# Mutating an antibody Fv against a DUF1330 protein

The target is a DUF1330 domain-containing protein from Alphaproteobacteria.

Target sequence: MSKGYVVALLKLTNKEHFVNDYATKVPAIIEEFGGRIVARTPNAHFREGKEFSLHVVVEFDDFEKGKEMMNSEKFKTIQEFRRANTDEDNSSFMLLEGGDTIS

Starting Fv, numbered sequentially along each chain: VH: EVQLVESGGGLVQPGRSLTLSCGASGFTSEISFEHWVRQAPGKGLEWVSGIIVGFGLVGYADSVKGRFIISRDNAKNSLYLHMRSLTAEDTALYYCAKVELSPDTNTTAFEYWGQGTLVTVSS VL: QSVLTQPPSVSAAPGQKVAISCSGSTSKILRDGVSWYQQFPGTAPKLLLYDNNKRASGIPDRFSGSKSGTSATLGITGLQTGDEAVYFCSTYDSDTEGHLFGGGTKLTVL

In silico complex, binder last:
């Protein structure tokens, strides 16, 4: 059983609506599927490459729960508020399986 | 009772710096939208800067980008505007304003206002 | 550049009604909710309406709002001499990532 990680590097186009419509509400959905926010910050202490407005890491003890969240209607519905308030072409949002899958 | 009180305004020479503060009382939310809005004498309202308390997300009007820095001391419940490289165009009454989050609406309306603090930039 | 345009002034007699317009300069402006503020001389602005047509606490229902396309309207009925003030519209503009105010409309009640 591997952990799961959501990594979101977001360029926000409407910070206030992003927070009001998405960011204050999505933690409850994450928790429902057994996830927790382990990093959420506008500040990067070291940066190479593109700047983002917000950097988020969510951890799941069970990667399969992360996949269940991604496919759930609750999560799919709220993601429209994230998309409406970010520059998708200049943001990244992904679910990763934990561990070193290269070796 | 909800109150916002600005201070720190005054007369300054062009090119100098000034820090405004806004003390808040009667608020209990960990997350709030807090702003500076200014009004030049005889003119309309201009949004200057905002901060999303709890997230640390900041925004600036183009006219002040690179010169002004908004910050917040959460322990003192105080909002600051650090103004540098001031010009005569920055002369205005500076209000702090606060947005109450509403779960039922998609609004960013300025619900609470202080009385303002006057900044005059004159050579 | 996004701009909110209001008429500089309007006037009407006590008991009559008035409409104050707020027009956006582009099709993208006013996609967010519109808010309206009342300002008396020497005082801070006061929130009247938010989210196009919702009244702030304590605002009587003779103040109303609407939005259609790139235009928003503040309606005031049963005008009172105490309504004489400057009225501002405001909205969030995602292109500038900031808030915009209209230039203000001075209401005179004669």
């Amino acid at each position: 059983m591997s952990k799961g990680y959501v990594v979101a590097l977001l360029k926000l186009t409407n910070k206030e609506h992003f927070v009001n419509d998405y960011a204050t509400k999505v933690p409850a959905i994450i928790e429902e599927f057994g996830g927790r926010i382990v990093a959420r910050t506008p500040n990067a202490h070291f940066r190479e490459g593109k700047e983002f407005s917000l950097h988020v890491v969510v951890e799941f003890d069970d990667f399969e729960k992360g996949k269940e969240m991604m496919n759930s209607e609750k999560f799919k519905t709220i993601q429209e508020f994230r998309r409406a308030n970010t520059d998708e072409d200049n943001s990244s949002f992904m679910l990763l399986e934990g561990g070193d899958t290269i070796s | 009772e909800v109150q916002l009180v600005e201070s720190g305004g005054g007369l300054v020479q062009p090119g100098r710096s000034l820090t405004l503060s806004c003390g808040a009382s009667g608020f209990t939310s960990e997350i709030s939208f807090e702003h500076w809005v200014r009004q030049a004498p005889g003119k309309g309202l201009e949004w200057v800067s905002g901060i999303i308390v709890g997230f640390g997300l900041v925004g600036y009007a183009d006219s002040v980008k690179g010169r002004f820095i908004i910050s917040r001391d959460n322990a003192k419940n105080s909002l600051y505007l650090h103004m540098r490289s001031l010009t005569a165009e920055d002369t205005a009454l500076y209000y702090c304003a606060k947005v109450e989050l509403s779960p039922d609406t998609n609004t960013t309306a300025f619900e609470y206002w202080g009385q303002g603090t006057l900044v005059t930039v004159s050579s | 550049q996004s701009v909110l345009t209001q008429p500089p002034s309007v006037s009407a007699a006590p008991g009559q009604k008035v409409a104050i317009s707020c027009s956006g300069s582009t099709s993208k402006i006013l996609r967010d909710g519109v808010s309206w503020y009342q300002q008396f001389p020497g005082t801070a602005p006061k929130l009247l309406l938010y989210d196009n047509n919702k009244r702030a606490s304590g605002i009587p229902d003779r103040f109303s709002g609407s939005k259609s396309g790139t235009s928003a309207t503040l309606g005031i009925t049963g005008l009172q001499t105490g309504d004489e003030a400057v009225y501002f519209c405001s909205t969030y503009d995602s292109d500038t990532e900031g808030h915009l105010f209209g230039g203000g409309t001075k209401l005179t009640v004669l």

All structures and effects described here are computed predictions, unverified by experiment.

Design 1. The sequence containing VH Ile52 to Ala and VL Glu97 to Tyr is predicted to bind much more loosely than the starting Fv, the first baseline. In CDR-H2, Ile52 packs against the target's Lys15, Glu16 and Val19, whereas Ala only grazes Val19. In CDR-L3, Tyr97 gives up a salt bridge to target Lys15 and rests on Thr13. Either loss could be responsible.

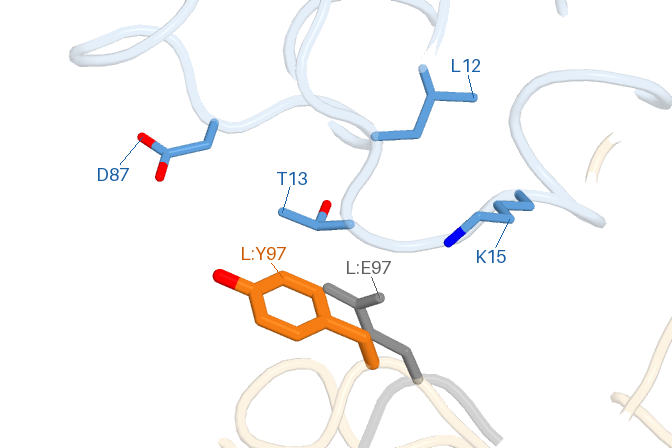
VL Glu97 to Tyr near target Thr13 and Lys15, with the old side chain gray, the new one orange and target residues blue. These views use one predicted model apiece and draw its polar contacts as dashes; the text counts only contacts that most of the models share.

Design 2. The variant with VH Ile52 to Tyr, Leu101 to Ser and Thr107 to His, plus VL Asp32 to Tyr, probably binds far less strongly. No reliable complex emerges, so the new contacts are unknown. The mutations put at risk VH Ile52's packing, VH Leu101's contact with target Asn20, and VL Asp32's hydrogen bonds to target Asn14 and His17.

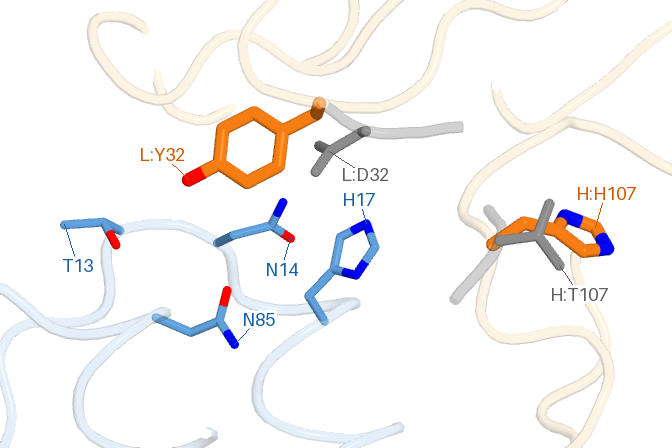
VL Asp32 to Tyr and VH Thr107 to His near target Asn14 and His17.

Design 3. The thing to know about VH Phe55 to Leu, Leu57 to Met and Thr108 to Asn, with VL Tyr92 to Phe, is that together they weaken the predicted interaction. VH Phe55 spans the target's Val19, Ala23 and Arg40, but Leu keeps only Arg40. VH Asn108 loses Thr's packing against target Glu16. These losses seem to outweigh the added reach of VH Met57 to target Pro42 and Leu54, and of VL Phe92 to Glu16 and His17.

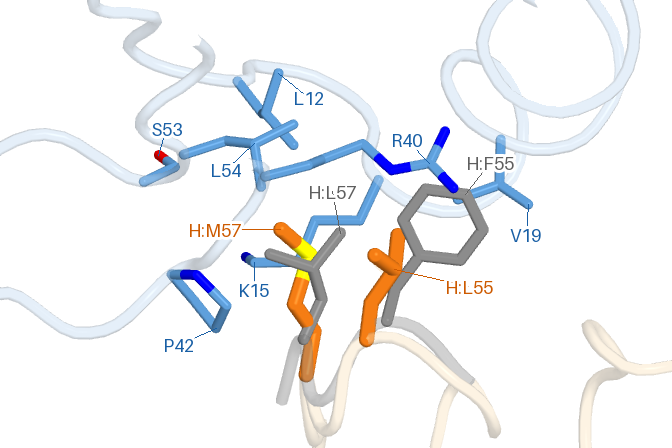
VH Leu57 to Met and Phe55 to Leu near target Val19, Arg40, Pro42 and Leu54.

Design 4. In silico, the affinity of the variant with VL Tyr92 to Phe and Glu97 to Gln is on par with the baseline. Phe92 lies against target Asn14 as Tyr does, and Gln97 replaces the salt bridge to target Lys15 with a hydrogen bond. Neither the hydroxyl nor the charge appears essential.

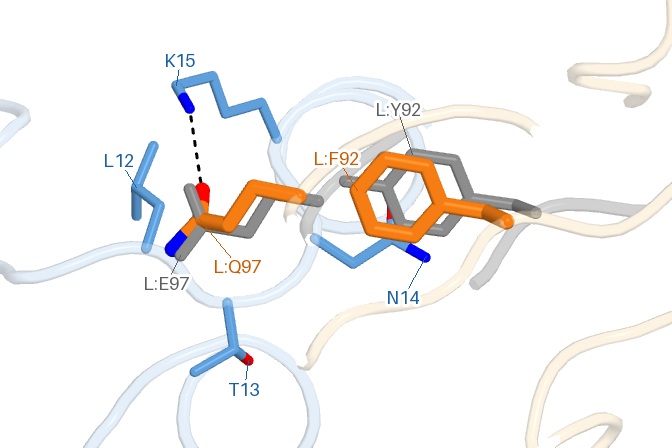
VL Glu97 to Gln and Tyr92 to Phe near target Asn14 and Lys15.

Design 5. Combining VH Ile52 to Val, Leu57 to Arg and Ser102 to Gly with VL Tyr92 to Arg renders the binder far less potent in the model. Its position on the target is too uncertain to assign contacts. VH Leu57 packs against target Leu12 and Lys15, so Arg there may bring a positive charge beside another, though any of the mutations could contribute.

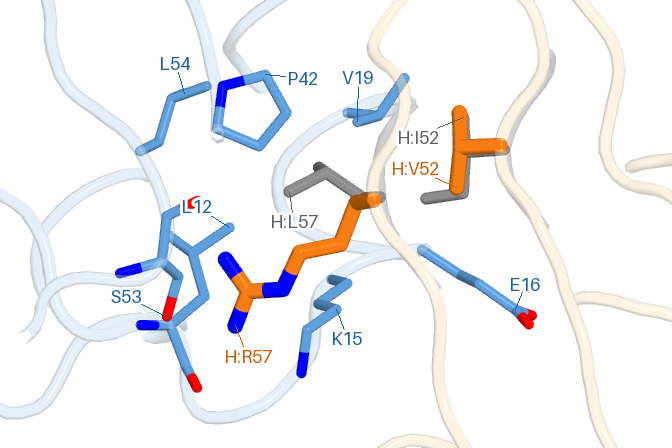
VH Leu57 to Arg and Ile52 to Val, overlaid on the baseline pose, near target Leu12, Lys15 and Val19.

Design 6. VL Tyr92 to Gln has essentially no effect on predicted binding. The amide hydrogen-bonds to target Asn14, where the ring previously packed, while VL Asp32 loses its own bond to Asn14. The exchange appears to be even, and the baseline stays.

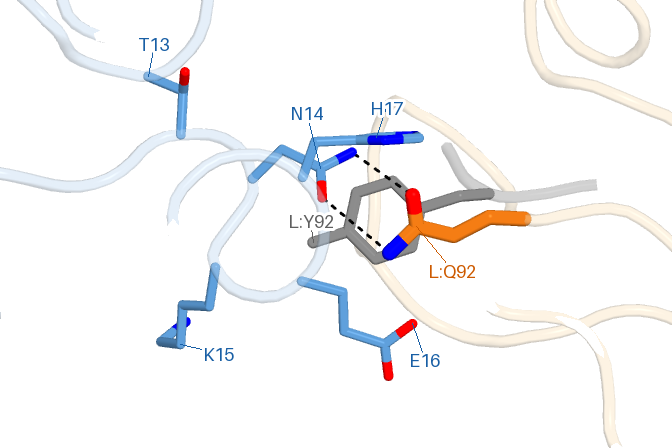
VL Tyr92 to Gln near target Asn14 and His17.

Design 7. The sequence containing VH Leu57 to Phe and VL Ala56 to Pro is predicted to bind more tightly. Phe57 retains the target's Leu12 and Lys15 and extends to Pro42 and Ser53, suggesting that a broad ring fills this patch better than Leu. VL position 56, in CDR-L2, makes no lasting target contact with either residue, so Phe57 is the likelier cause. Both mutations enter the baseline.

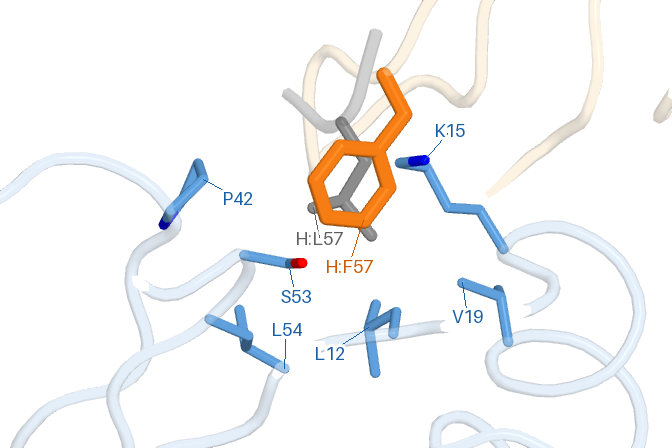
VH Leu57 to Phe near target Leu12, Lys15, Pro42 and Ser53.

Design 8. The variant with VH Phe33 to Gln, Phe55 to Met and Phe57 to Glu, plus VL Tyr92 to Leu, probably binds much less strongly. The model cannot place it with confidence. Each mutation removes an aromatic ring from the interface, including that of CDR-H1 Phe33 against target Glu16, Val19 and Asn20. The combined loss of packing is a plausible cause.

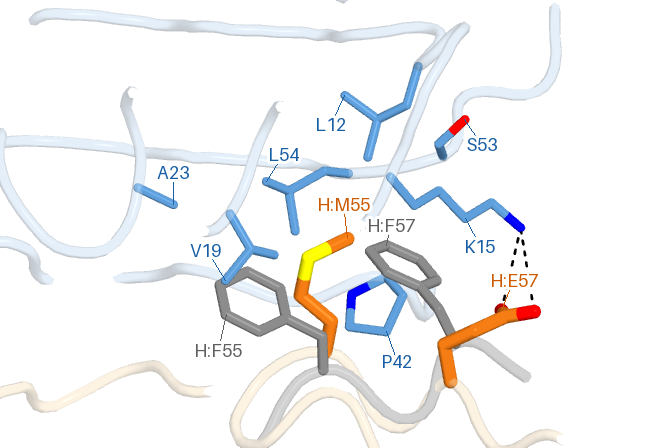
VH Phe55 to Met and Phe57 to Glu near target Leu12, Val19, Ala23 and Pro42.

Design 9. VH Ser102 to Met together with VL Tyr92 to Arg weakens the predicted interaction. In this baseline, Tyr92 hydrogen-bonds to target Asn14 and packs against Asn14, Glu16 and His17. Arg still touches Asn14 and bonds to the backbone of target Thr13, but leaves Glu16 and His17. That retreat may matter more than the mutation at VH 102, where Ser only brushes target Lys25 and Met finds no steady partner.

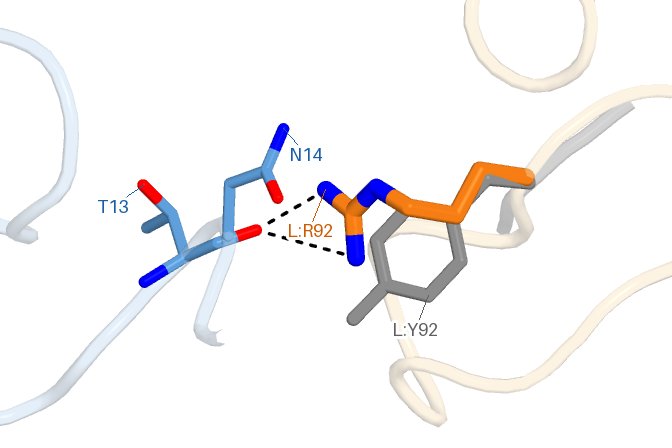
VL Tyr92 to Arg near target Thr13 and Asn14, with the old binder overlaid on the new pose.

Design 10. In silico, the affinity of the variant with VH Leu101 to Phe and Pro103 to Ala declines relative to the baseline. Phe101 packs against target Asn20 and Thr24, which Leu only skims, while Ala103 loses a faint contact with target Lys25. VL Tyr92 also slips off target Glu16. The contacts do not clearly explain the decline, though removing proline may loosen CDR-H3.

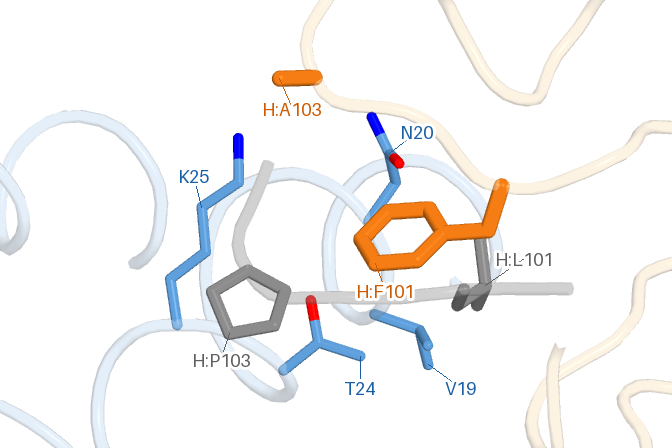
VH Leu101 to Phe and Pro103 to Ala near target Asn20, Thr24 and Lys25.

Design 11. VH Phe55 to Leu with VH Asn106 to Thr renders the binder much less potent in the model. Phe55 here covers the target's Val19, Ala23, Arg40 and Leu54, and Leu again holds only Arg40. Thr106 packs against target Asn20 more closely than Asn does. As in design 3, the lost hydrophobic cover is the likelier explanation.

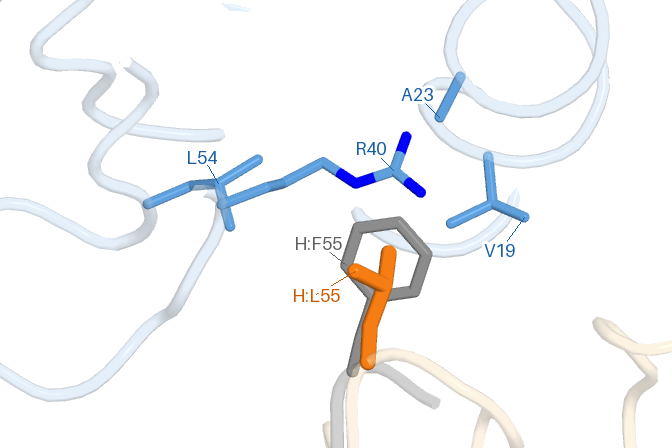
VH Phe55 to Leu near target Val19, Ala23, Arg40 and Leu54.

Design 12. VH Ser102 to Asp, with VL Ile29 to Thr, Tyr92 to Gln and Ser94 to Thr, improves predicted binding. VL Gln92 keeps a hydrogen bond to target Asn14 but sheds the ring's packing, and VL Thr94 loses a backbone hydrogen bond to Asn14. VL Asp32 gains packing against target His17. Neither VH Asp102 nor VL Thr29 touches the target steadily. The contacts leave the gain unexplained, and Gln92 alone was neutral in design 6. All four mutations join the baseline.

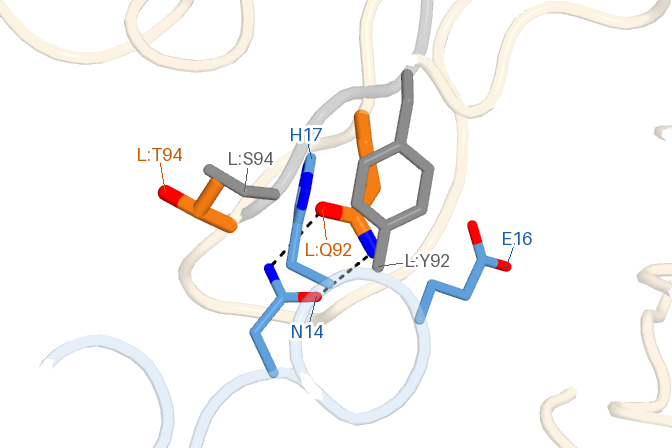
VL Tyr92 to Gln and Ser94 to Thr near target Asn14, Glu16 and His17.

Design 13. The sequence containing VH Phe33 to Val and Phe57 to Val is predicted to bind far more loosely. Val33 keeps target Glu16 and Val19 but misses Asn20, and Val57 reaches only target Lys15. Nearby, VH Ile52 loses target Glu16 and VH Phe55 loses Arg40. Valine is hydrophobic but apparently too short for at least one of these sites.

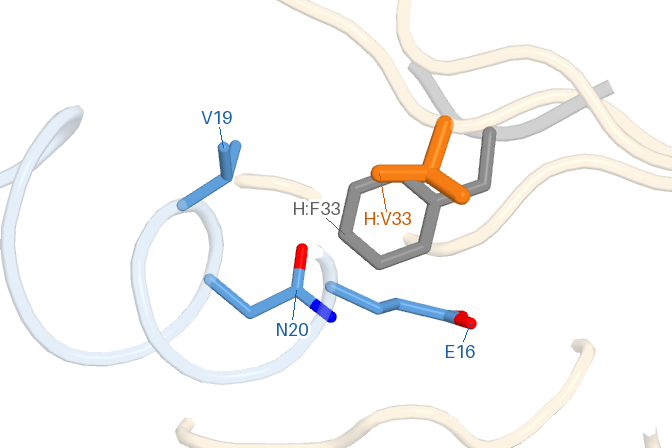
VH Phe33 to Val near target Glu16, Val19 and Asn20.

Design 14. The variant with VH Phe57 to Leu and Asp102 to Ser, plus VL Gln92 to Tyr and Thr94 to Ser, probably binds far less strongly. All four restore starting residues. VH Leu57 gives up target Pro42 and Ser53, VL Tyr92 packs on target Asn14 without a hydrogen bond, and VH Asn106 loses a hydrogen bond to target Lys25. VL Pro56 and Thr29 remain, so they seem insufficient to sustain the earlier gains.

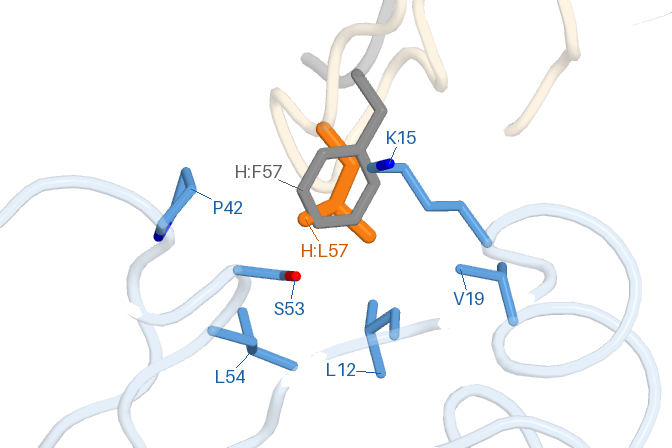
VH Phe57 to Leu near target Leu12, Lys15, Pro42 and Ser53.

Design 15. VH Thr107 to Asn strengthens the predicted interaction and is carried into the baseline. Thr107 only grazes target Asn20, and Asn107 has no steady contact, so the effect is probably indirect, perhaps through the shape of CDR-H3. VH Thr108 now packs against target Asn20 and VL Gln92 gains a hydrogen bond to target His17, although VH Phe33 loses its packing on Asn20 and VL His99 its packing on target Glu16.

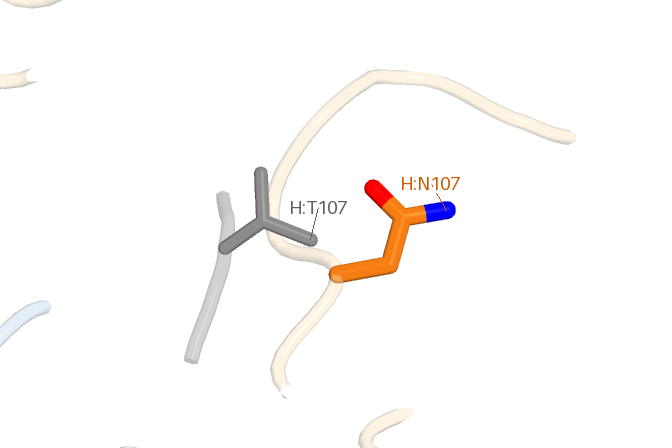
VH Thr107 to Asn, with the old binder overlaid on the new pose and no target residue close enough to draw.

Design 16. In silico, the affinity of the variant with VH Phe55 to Val and Asn106 to Glu falls far below the baseline. Val55 keeps target Val19 but abandons Ala23, Arg40 and Leu54. Glu106 trades the hydrogen bond to target Lys25 for a place near target Asp21, a like charge. Lost packing and repulsion may both contribute.

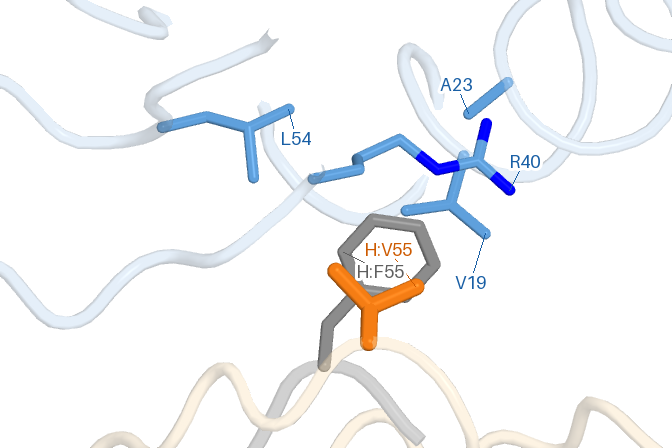
VH Phe55 to Val near target Val19, Ala23, Arg40 and Leu54.

The best overall is design 15, predicted to bind far better than the starting Fv, with a confidently modelled interface. It carries VH Phe57, Asp102 and Asn107, and VL Thr29, Pro56, Gln92 and Thr94.

Final sequence: VH: EVQLVESGGGLVQPGRSLTLSCGASGFTSEISFEHWVRQAPGKGLEWVSGIIVGFGFVGYADSVKGRFIISRDNAKNSLYLHMRSLTAEDTALYYCAKVELDPDTNNTAFEYWGQGTLVTVSS VL: QSVLTQPPSVSAAPGQKVAISCSGSTSKTLRDGVSWYQQFPGTAPKLLLYDNNKRPSGIPDRFSGSKSGTSATLGITGLQTGDEAVYFCSTQDTDTEGHLFGGGTKLTVL

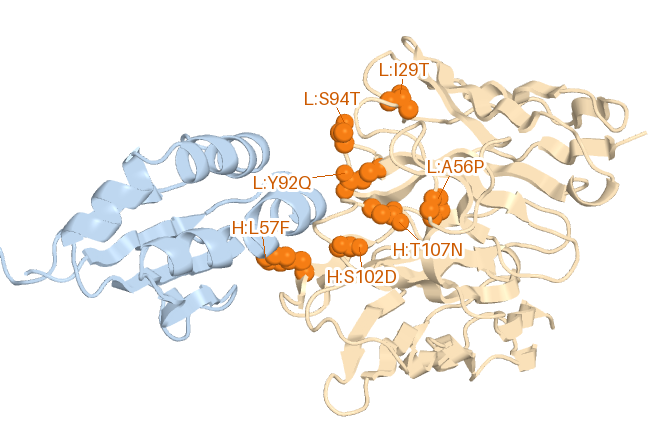
The final complex, with the target pale blue, the binder pale orange and side chains that differ from the start as orange spheres.

The predictions favor large hydrophobic VH side chains over the target's helix and neighboring strands: Phe33 and Ile52 around Glu16 and Val19, Phe55 across Val19, Ala23, Arg40 and Leu54, and Phe57 against Leu12, Lys15, Pro42 and Ser53. Every design that shrinks one of these, or makes it polar, fares worse, although always in company with other mutations.

On the VL side, the predictions favor polar partners: Gln92 for target Asn14 and His17, His99 for Glu16, and Glu97 for Lys15. Aromatic residues are also tolerated at VL 92, as is Gln at VL 97. In CDR-H3, they favor Asn107, alongside VH Leu101 and Thr108 against target Asn20 and VH Asn106 bonding to Lys25. With less certainty, they argue against Arg at VL 92, charged residues at VH 57, and an acidic residue at VH 106 beside the target's Asp21.